The binder covered a patch of loops and short stretches of helix on an FCP1 homology domain-containing protein from Gemmataceae. This surface was rich in aspartate and glutamate, with threonines and two tryptophans among them.

Target sequence: MPLRVLALDLERTLISDANSVAPRPGLVKFLAFCHDRFERVVLFTTVEEADAQSALDQLVDRGQVPAELLAPLKCVTWTGEYKDLGFIADAVPEDVLLVDDDGGWVRPGQRDQWVAIAPWDGGPDRELLRVQQVLLERLGVSPI

Starting minibinder, 66 residues: MYIEITENASNGDSVKVLSYVDEEKGIRAEAYLSKDGKRYAIRYEGPEEDYWRVIKRMRRRVRNLR

Modelled complex:
């Protein structure tokens, strides 16, 4: 099965933003699912790595997410105007899925690898559960 | 249509480094960078629905200038 890497946007996808650092409903179960089903899970974010790490540390310090679910999440080093999946080390773009609330980050020619998610506005929602189901379908394990 | 204009401001410790205008949506955004490159500020005027899309892009472009 070629899909081996999951790239996750941070702000408005997993958390509110890097300043307020509120976890989206269902975040713990979603991260556990991601680590269970993908060989590697990375952050693909416009947030600088130090600030992203600070946000993850706050979630741990506040008891909101277990450290073992966040410690493996490393930020992709990238440049340019797109979240080009070619920046992900040791993988080809065809092996990667990207979850992002803003399709404008998706490089033309890589849109088949994009899993859209509604931007989180800080309220209750079930988008992480829906995306988990989409990821299962992409992995070929979801029942019809 | 996207138009990017970079100007140097002479006031204080920061310089305007990026400008973005979308006339149709009424968006105006500016980014300022401190002379030592360690601090930046982004000013945004426009619809709330476009705020994060614009801010994330300007924040990233400022990082590329540091």
């Amino acid at each position: 099965m070629p899909l081996r890497v999951l790239a996750l946007d941070l702000e408005r996808t997993l958390i509110s933003d890097a300043n307020s650092v509120a976890p989206r409903p269902g975040l713990v179960k979603f991260l556990a699912f991601c680590h269970d089903r993908f060989e590697r899970v990375v952050l693909f974010t416009t947030v600088e790595e130090a600030d992203a790490q600070s946000a993850l540390d706050q979630l741990v310090d506040r008891g909101q997410v277990p450290a073992e679910l966040l410690a493996p999440l490393k930020c992709v080093t990238w440049t340019g105007e797109y979240k080009d999946l070619g920046f992900i080390a040791d993988a080809v773009p065809e092996d990667v899925l990207l979850v992002d609330d803003d399709g404008g980050w998706v490089r033309p020619g890589q849109r088949d690898q994009w899993v859209a998610i509604a931007p989180w506005d800080g309220g209750p929602d079930r988008e992480l559960l829906r995306v988990q189901q989409v990821l299962l379908e992409r992995l070929g394990v979801s029942p019809i | 249509m996207y138009i990017e204009i970079t100007e140097n401001a002479s006031n204080g410790d920061s310089v305007k480094v990026l400008s973005y205008v979308d006339e149709e949506k009424g968006i105006r955004a500016e980014a300022y960078l401190s002379k030592d490159g360690k601090r930046y500020a982004i000013r945004y005027e426009g619809p709330e629905e476009d705020y994060w899309r614009v801010i994330k892009r300007m924040r990233r472009r400022v990082r590329n200038l540091r």

All structures and effects on binding described here were predicted rather than measured, and may be mistaken.

The binder met the target mainly through one helix, rich in basic residues. Each round mutated the best design so far, called the reference, and was compared against it.

## Round 1: R59L and R61F

Two helix arginines became hydrophobic. R59 had formed a salt bridge with target E11 and a hydrogen bond with T46, while R61 had paired with target E81.

The variant ranked far lower and could not be placed reliably on the target. Neither leucine nor phenylalanine can pair with a carboxylate, so lost charge pairing was a plausible cause, though either mutation could have been responsible.

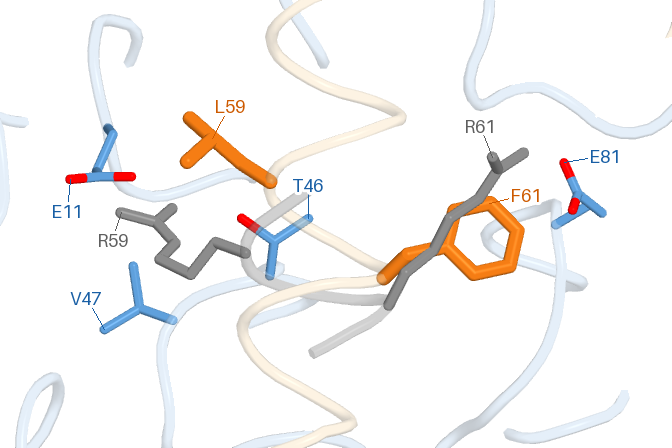
R59L and R61F beside target E11, T46 and E81, with old side chains in gray, new ones in orange and target residues in blue. Only one of the repeated predictions is pictured each time, with dashes for its possible hydrogen bonds; the text goes by what most predictions agree on, which may be fewer bonds.

## Round 2: W52N and R53T

Binder W52 had rested against target R12 and D17, whereas its neighbor R53 only grazed target D102. Both became small polar residues.

This pair ranked far below the reference, with no dependable binding geometry. Asparagine lacks the broad face of tryptophan, which may have mattered more than the marginal contact of R53.

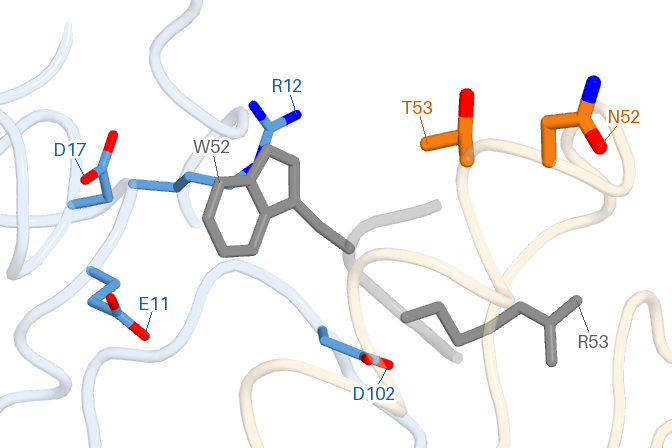
W52N and R53T, overlaid on the reference pose, near target R12, D17 and D102.

## Round 3: R59K and R63K

Lysine replaced binder R59, the partner of target E11 and T46, and binder R63, which lay against target E48.

Although charge was conserved, the design ranked far lower and its position was uncertain. Arginine's flat guanidinium group can donate hydrogen bonds over a wider span than lysine's amine, so at least one site probably needed that shape or reach.

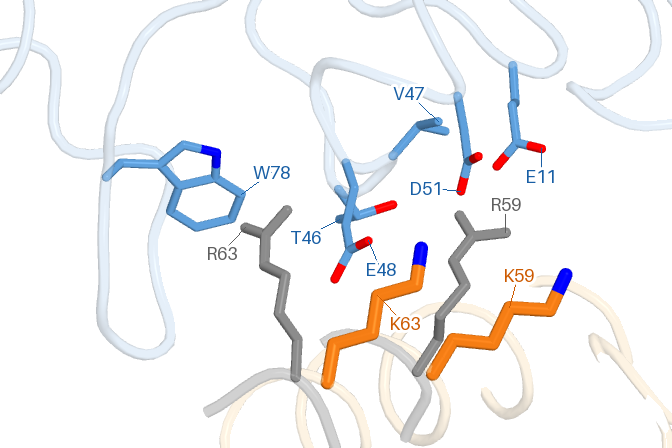
R59K and R63K with target E11, T46 and E48.

## Round 4: W52Y and R57M

W52, the binder's contact with target R12 and D17, became tyrosine. Methionine replaced R57, which had bridged to target D102 and leaned on W105.

The ranking fell far lower, and no trustworthy complex emerged. A smaller ring, a missing charge or both may have been the cause.

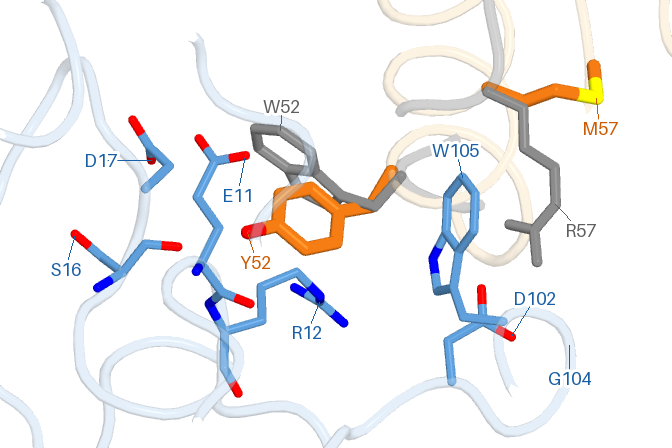
W52Y and R57M, overlaid on the reference pose, beside target R12, D17, D102 and W105.

## Round 5: L33S and R60F

Binder L33 sat in a strand, without lasting target contact. On the helix, R60 had touched target W78 and W105 and hydrogen-bonded to the W78 backbone.

The variant ranked about level with the reference and was not kept. F60 retained both tryptophan contacts and added target T46 and T79, while binder R63 gained a hydrogen bond to the T46 backbone. Nonpolar packing could apparently stand in for arginine here.

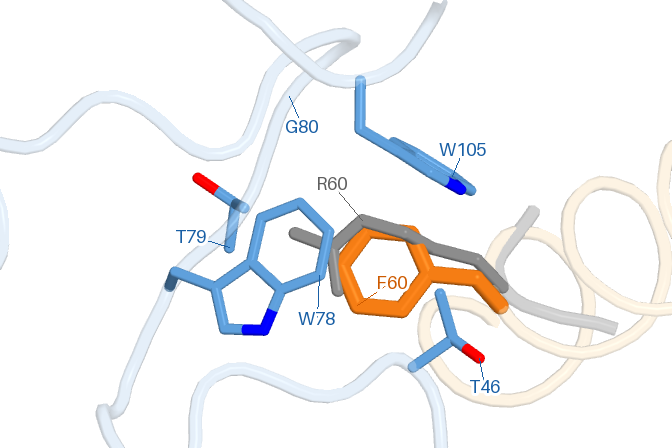
R60F among target T46, W78, T79 and W105.

## Round 6: W52K and R66K

Lysines took the places of W52, which had lain on target R12 and D17, and the binder's terminal R66, which had paired with target E48.

The result ranked far lower, leaving no reliable contacts to inspect. Lysine at 52 would remove an aromatic surface and bring positive charge near target R12, although R66K could also have contributed.

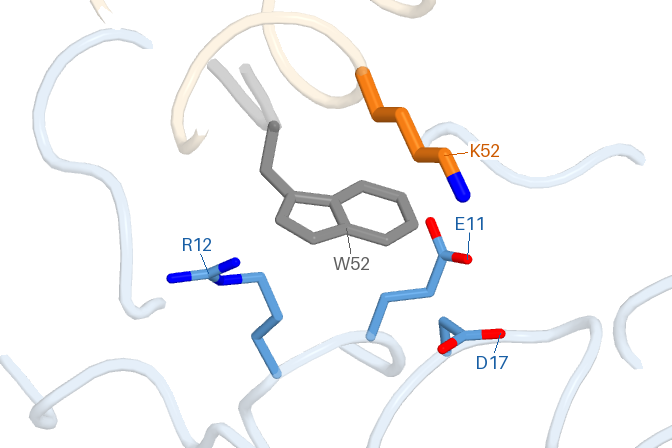
W52K next to target E11, R12 and D17.

## Round 7: R57I and R59S

Binder R57 had engaged target D102 and W105, and R59 had engaged target E11 and T46. They became isoleucine and serine, respectively.

Ranking far lower, this design had no convincing placement. Removing two salt bridges from such an acidic surface was the likely reason.

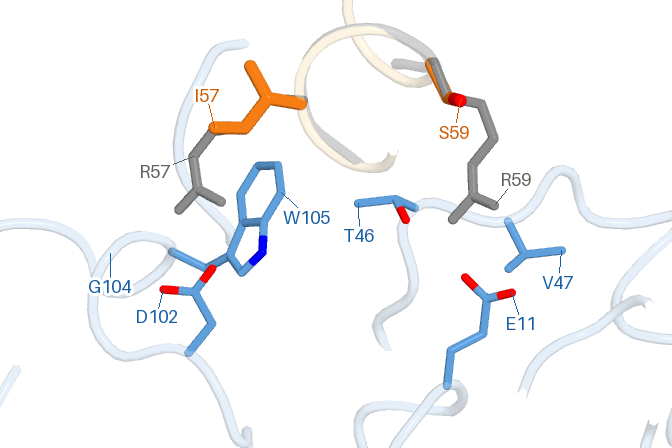
R57I and R59S, overlaid on the reference pose, with target E11, T46, D102 and W105.

## Round 8: R57Y and R59H

The same arginines, partners of target D102 and E11, were exchanged for aromatic residues.

Again the variant ranked far lower, and its binding mode was unresolved. Tyrosine and histidine can form hydrogen bonds, but tyrosine is neutral and histidine mostly so, which probably made them poor substitutes beside carboxylates.

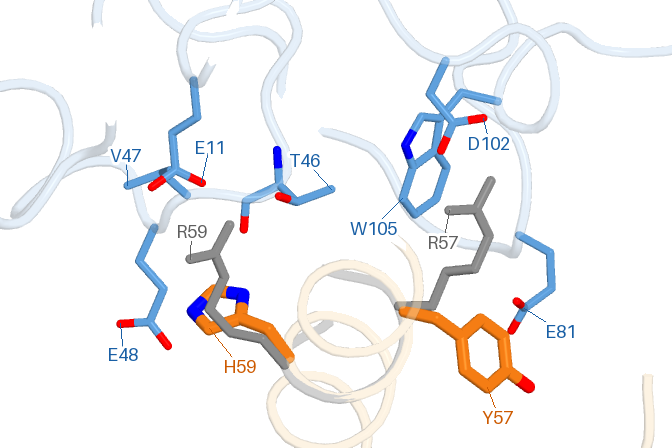
R57Y and R59H, overlaid on the reference pose, near target E11, T46, D102 and W105.

## Round 9: Y40I and R60F

Phenylalanine again replaced R60, the binder's contact with target W78 and W105. This time it came with isoleucine at Y40, a strand position with no persistent target contact.

The combination ranked higher and became the reference. F60 lay against target T46, W78 and T79, and binder R63 gained hydrogen bonds to the backbones of T46 and V47. I40 made no stable contact. The contrast with round 5 suggested that the companion mutation mattered: Y40I may have helped indirectly, or L33S may have masked a benefit of R60F.

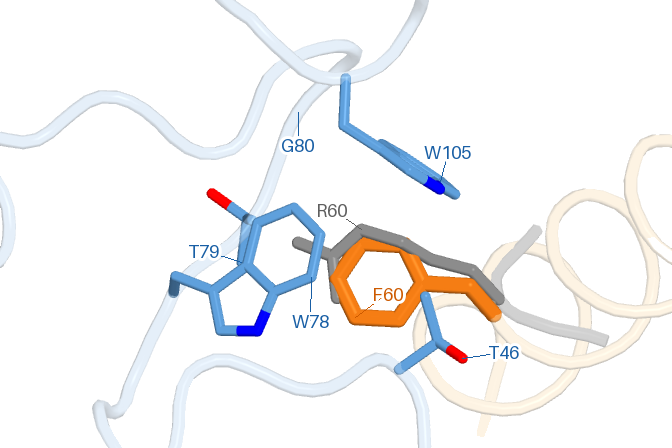
R60F beside target T46, W78, T79 and W105.

## Round 10: A9S and S14G

Both mutations fell at binder loop positions that had no regular contact with the target.

The ranking was essentially unchanged, so the reference stayed. Neither new residue engaged the target, consistent with small changes being tolerated away from the interface.

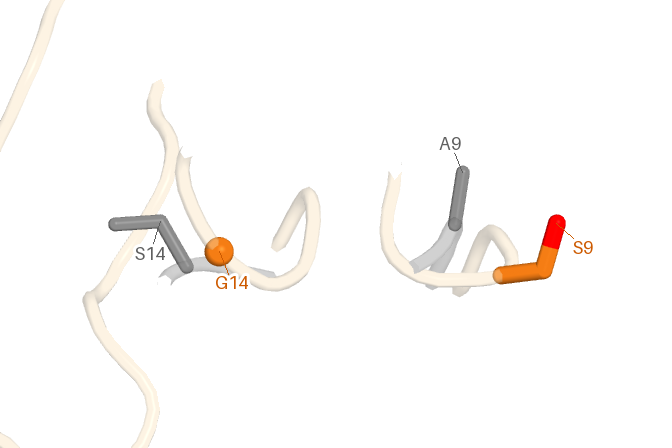
A9S and S14G, with no target residue close enough to draw.

## Round 11: F60I and R66D

Isoleucine replaced binder F60, which had covered target T46, W78 and T79. Aspartate replaced R66, the salt-bridge partner of target E48.

This design ranked far lower. I60 still reached target T46 and W78 and added W105, but D66 held no contact, and binder R57 lost its bridge to D102. Repulsion between D66 and target E48 was a reasonable suspect, though the branched isoleucine may also have suited the helix poorly.

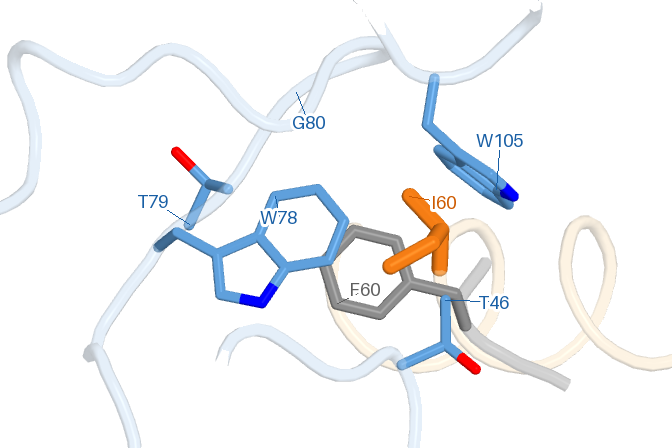
F60I among target T46, W78, T79 and W105.

## Round 12: R57Y and F60W

Binder R57, which had contacted target D102 and W105, became tyrosine. F60, lying on target T46, W78 and T79, grew to tryptophan.

Together they ranked far below the reference. W60 kept those contacts and added target W105 and a hydrogen bond to the G80 backbone. However, Y57 only brushed W105, and the salt bridges from binder positions 57 and 61 disappeared. Extra contacts at one site apparently did not offset losses around it.

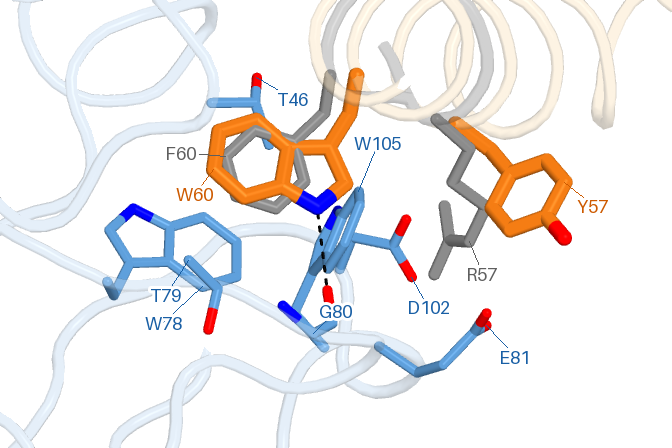
R57Y and F60W with target W78, G80, E81, D102 and W105.

## Round 13: S10L and F60M

Leucine replaced S10, a binder loop residue without a lasting target partner. Methionine replaced the F60 ring against target T46, W78 and T79.

The variant ranked higher, and both mutations were carried forward. M60 touched those three residues and W105. Binder R39 gained a salt bridge with target D51 and I40 settled against target E48, while the binder's K56 and R57 lost their bridges to D9 and D102, respectively. Flexible methionine may have let the binder seat differently, although an indirect effect of L10, which stayed out of steady contact, could not be excluded.

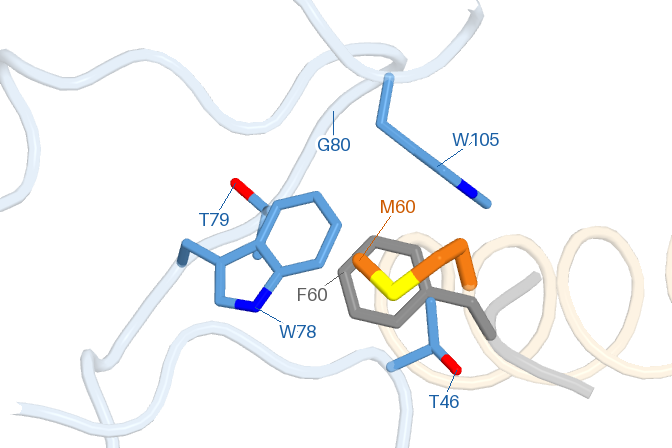
F60M against target T46, W78, T79 and W105.

## Round 14: R57N and R63F

In the new reference, binder R57 paired with target E81, hydrogen-bonded to the E81 and G104 backbones and rested on W105. R63 paired with target E48, touched T79 and bonded to the backbones of T46, V47 and W78.

Replacing them with asparagine and phenylalanine sent the ranking far lower, with no credible docked arrangement. Asparagine was probably too short to maintain the first network, and phenylalanine had no side-chain donors for the second.

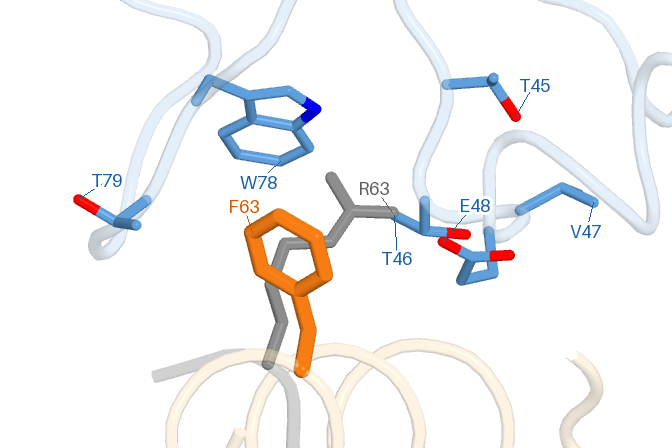
R63F near target T46, V47, E48, W78 and T79.

## Round 15: R57H and M60Q

Histidine replaced binder R57, beside target E81, G104 and W105. Glutamine, similar in length to methionine but polar, replaced M60 on target T46, W78, T79 and W105.

The pair ranked lower. H57 kept only the W105 contact. Q60 touched both tryptophans and bonded to the target G80 backbone, but left the threonines. Reduced packing at 60 and lost polar contacts at 57 could each have contributed.

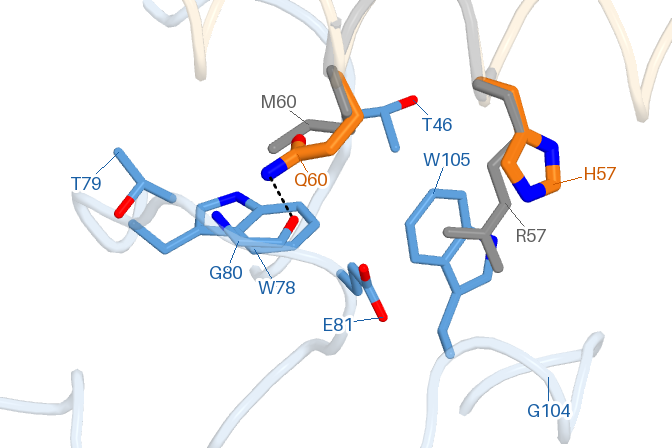
R57H and M60Q with target W78, G80, E81, G104 and W105.

## Round 16: R39N and M60T

Binder R39, in a loop, had lain against target A50 and paired with D51. M60 had spanned target T46, W78, T79 and W105. Both were shortened.

The design ranked lower than the reference. N39 lost hold of the target, T60 reached only W78, and binder I40 lost its contacts with E48 and D51. The earlier bridges to target D9 and D102 returned, suggesting a drift toward the older seating that did not make up for these losses.

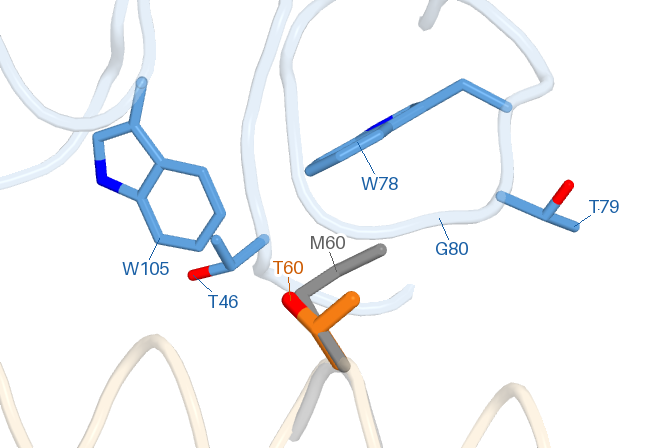
M60T beside target T46, W78, T79 and W105.

## Round 17: R63P and R66L

Proline and leucine replaced the two binder arginines paired with target E48. R63 had also bonded to the target backbone at T46, V47 and W78.

This variant ranked far lower, and the binder shifted. P63 merely lay against E48, while L66 skimmed target N19. Binder R53 gained a bridge to D102 as R39 lost its own to D51. Proline cannot supply arginine's hydrogen bonds and may also have distorted the helix.

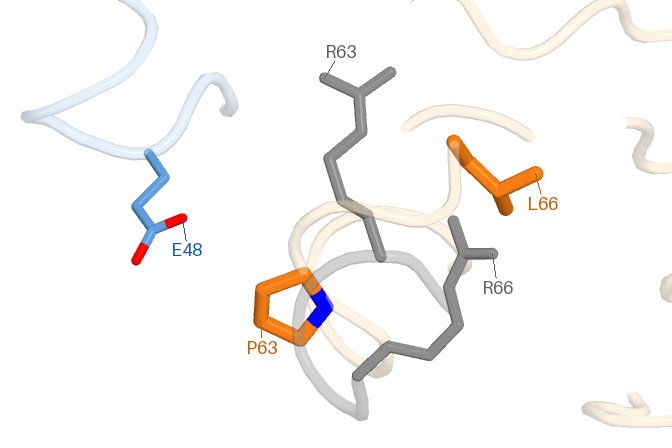
R63P and R66L near target E48, with the old binder overlaid on the new pose.

## Round 18: E4K and R61E

Two binder charges were reversed, at E4 in the first strand and R61 on the helix. Neither had a steady target contact in the reference, although R61 had paired with target E81 at the start.

The variant ranked higher and became the reference. Neither new residue engaged the target. Binder R39 gained a hydrogen bond to target S54, and R57 lost its salt bridge with E81. These contacts did not clearly explain the improvement.

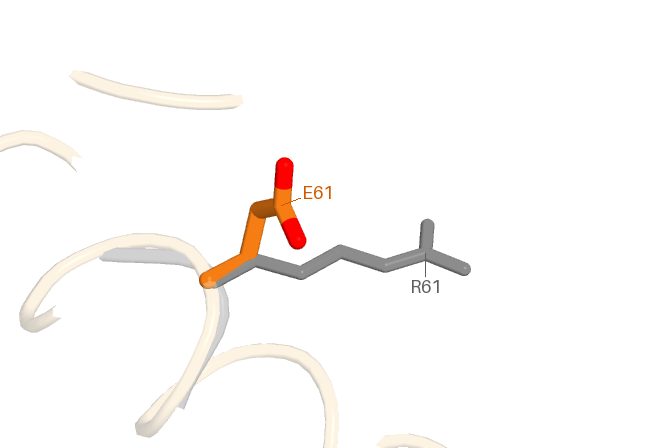
R61E, with no target residue close enough to draw.

## The resulting design

The best design came from round 18 and carried E4K, S10L, Y40I, R60M and R61E. It ranked far higher than the start, with a confidently predicted interface.

Final sequence: MYIKITENALNGDSVKVLSYVDEEKGIRAEAYLSKDGKRIAIRYEGPEEDYWRVIKRMRMEVRNLR

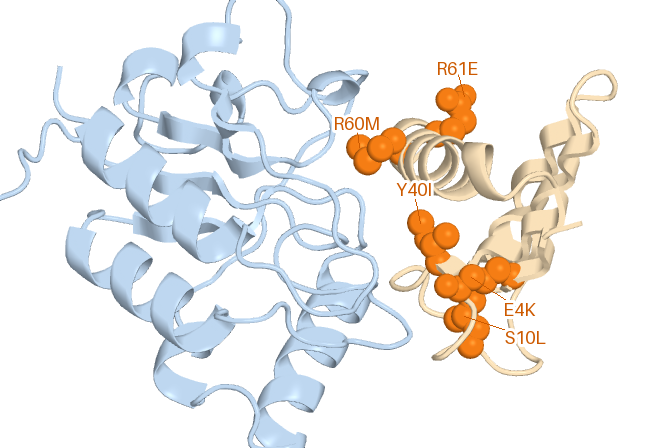
The final complex, with the target in pale blue, the binder in pale orange and side chains changed from the start as orange spheres.

The predictions favored a helix presenting long, basic side chains to this acidic surface. Binder K56 paired with target D101, R59 with E11, and R63 and R66 with E48, while R57 and R63 also hydrogen-bonded to the target backbone. Binder W52 supplied a broad ring against target E11, R12 and D17, and binder R39 and I40 extended the interface toward D51.

At binder position 60, facing the target's threonines and tryptophans, the favored designs carried phenylalanine or, in the best, methionine. Designs with isoleucine, tryptophan, glutamine or threonine there ranked lower, but each had also lost an interface arginine.

The predictions argued against replacing W52, R57, R59, R63 or R66, since even conservative pairs of substitutions ranked far lower. Because mutations always came in pairs, these were preferences of combinations rather than isolated effects. Positive charge appeared useful where it had a specific target partner, and dispensable at position 61 once that partner was gone.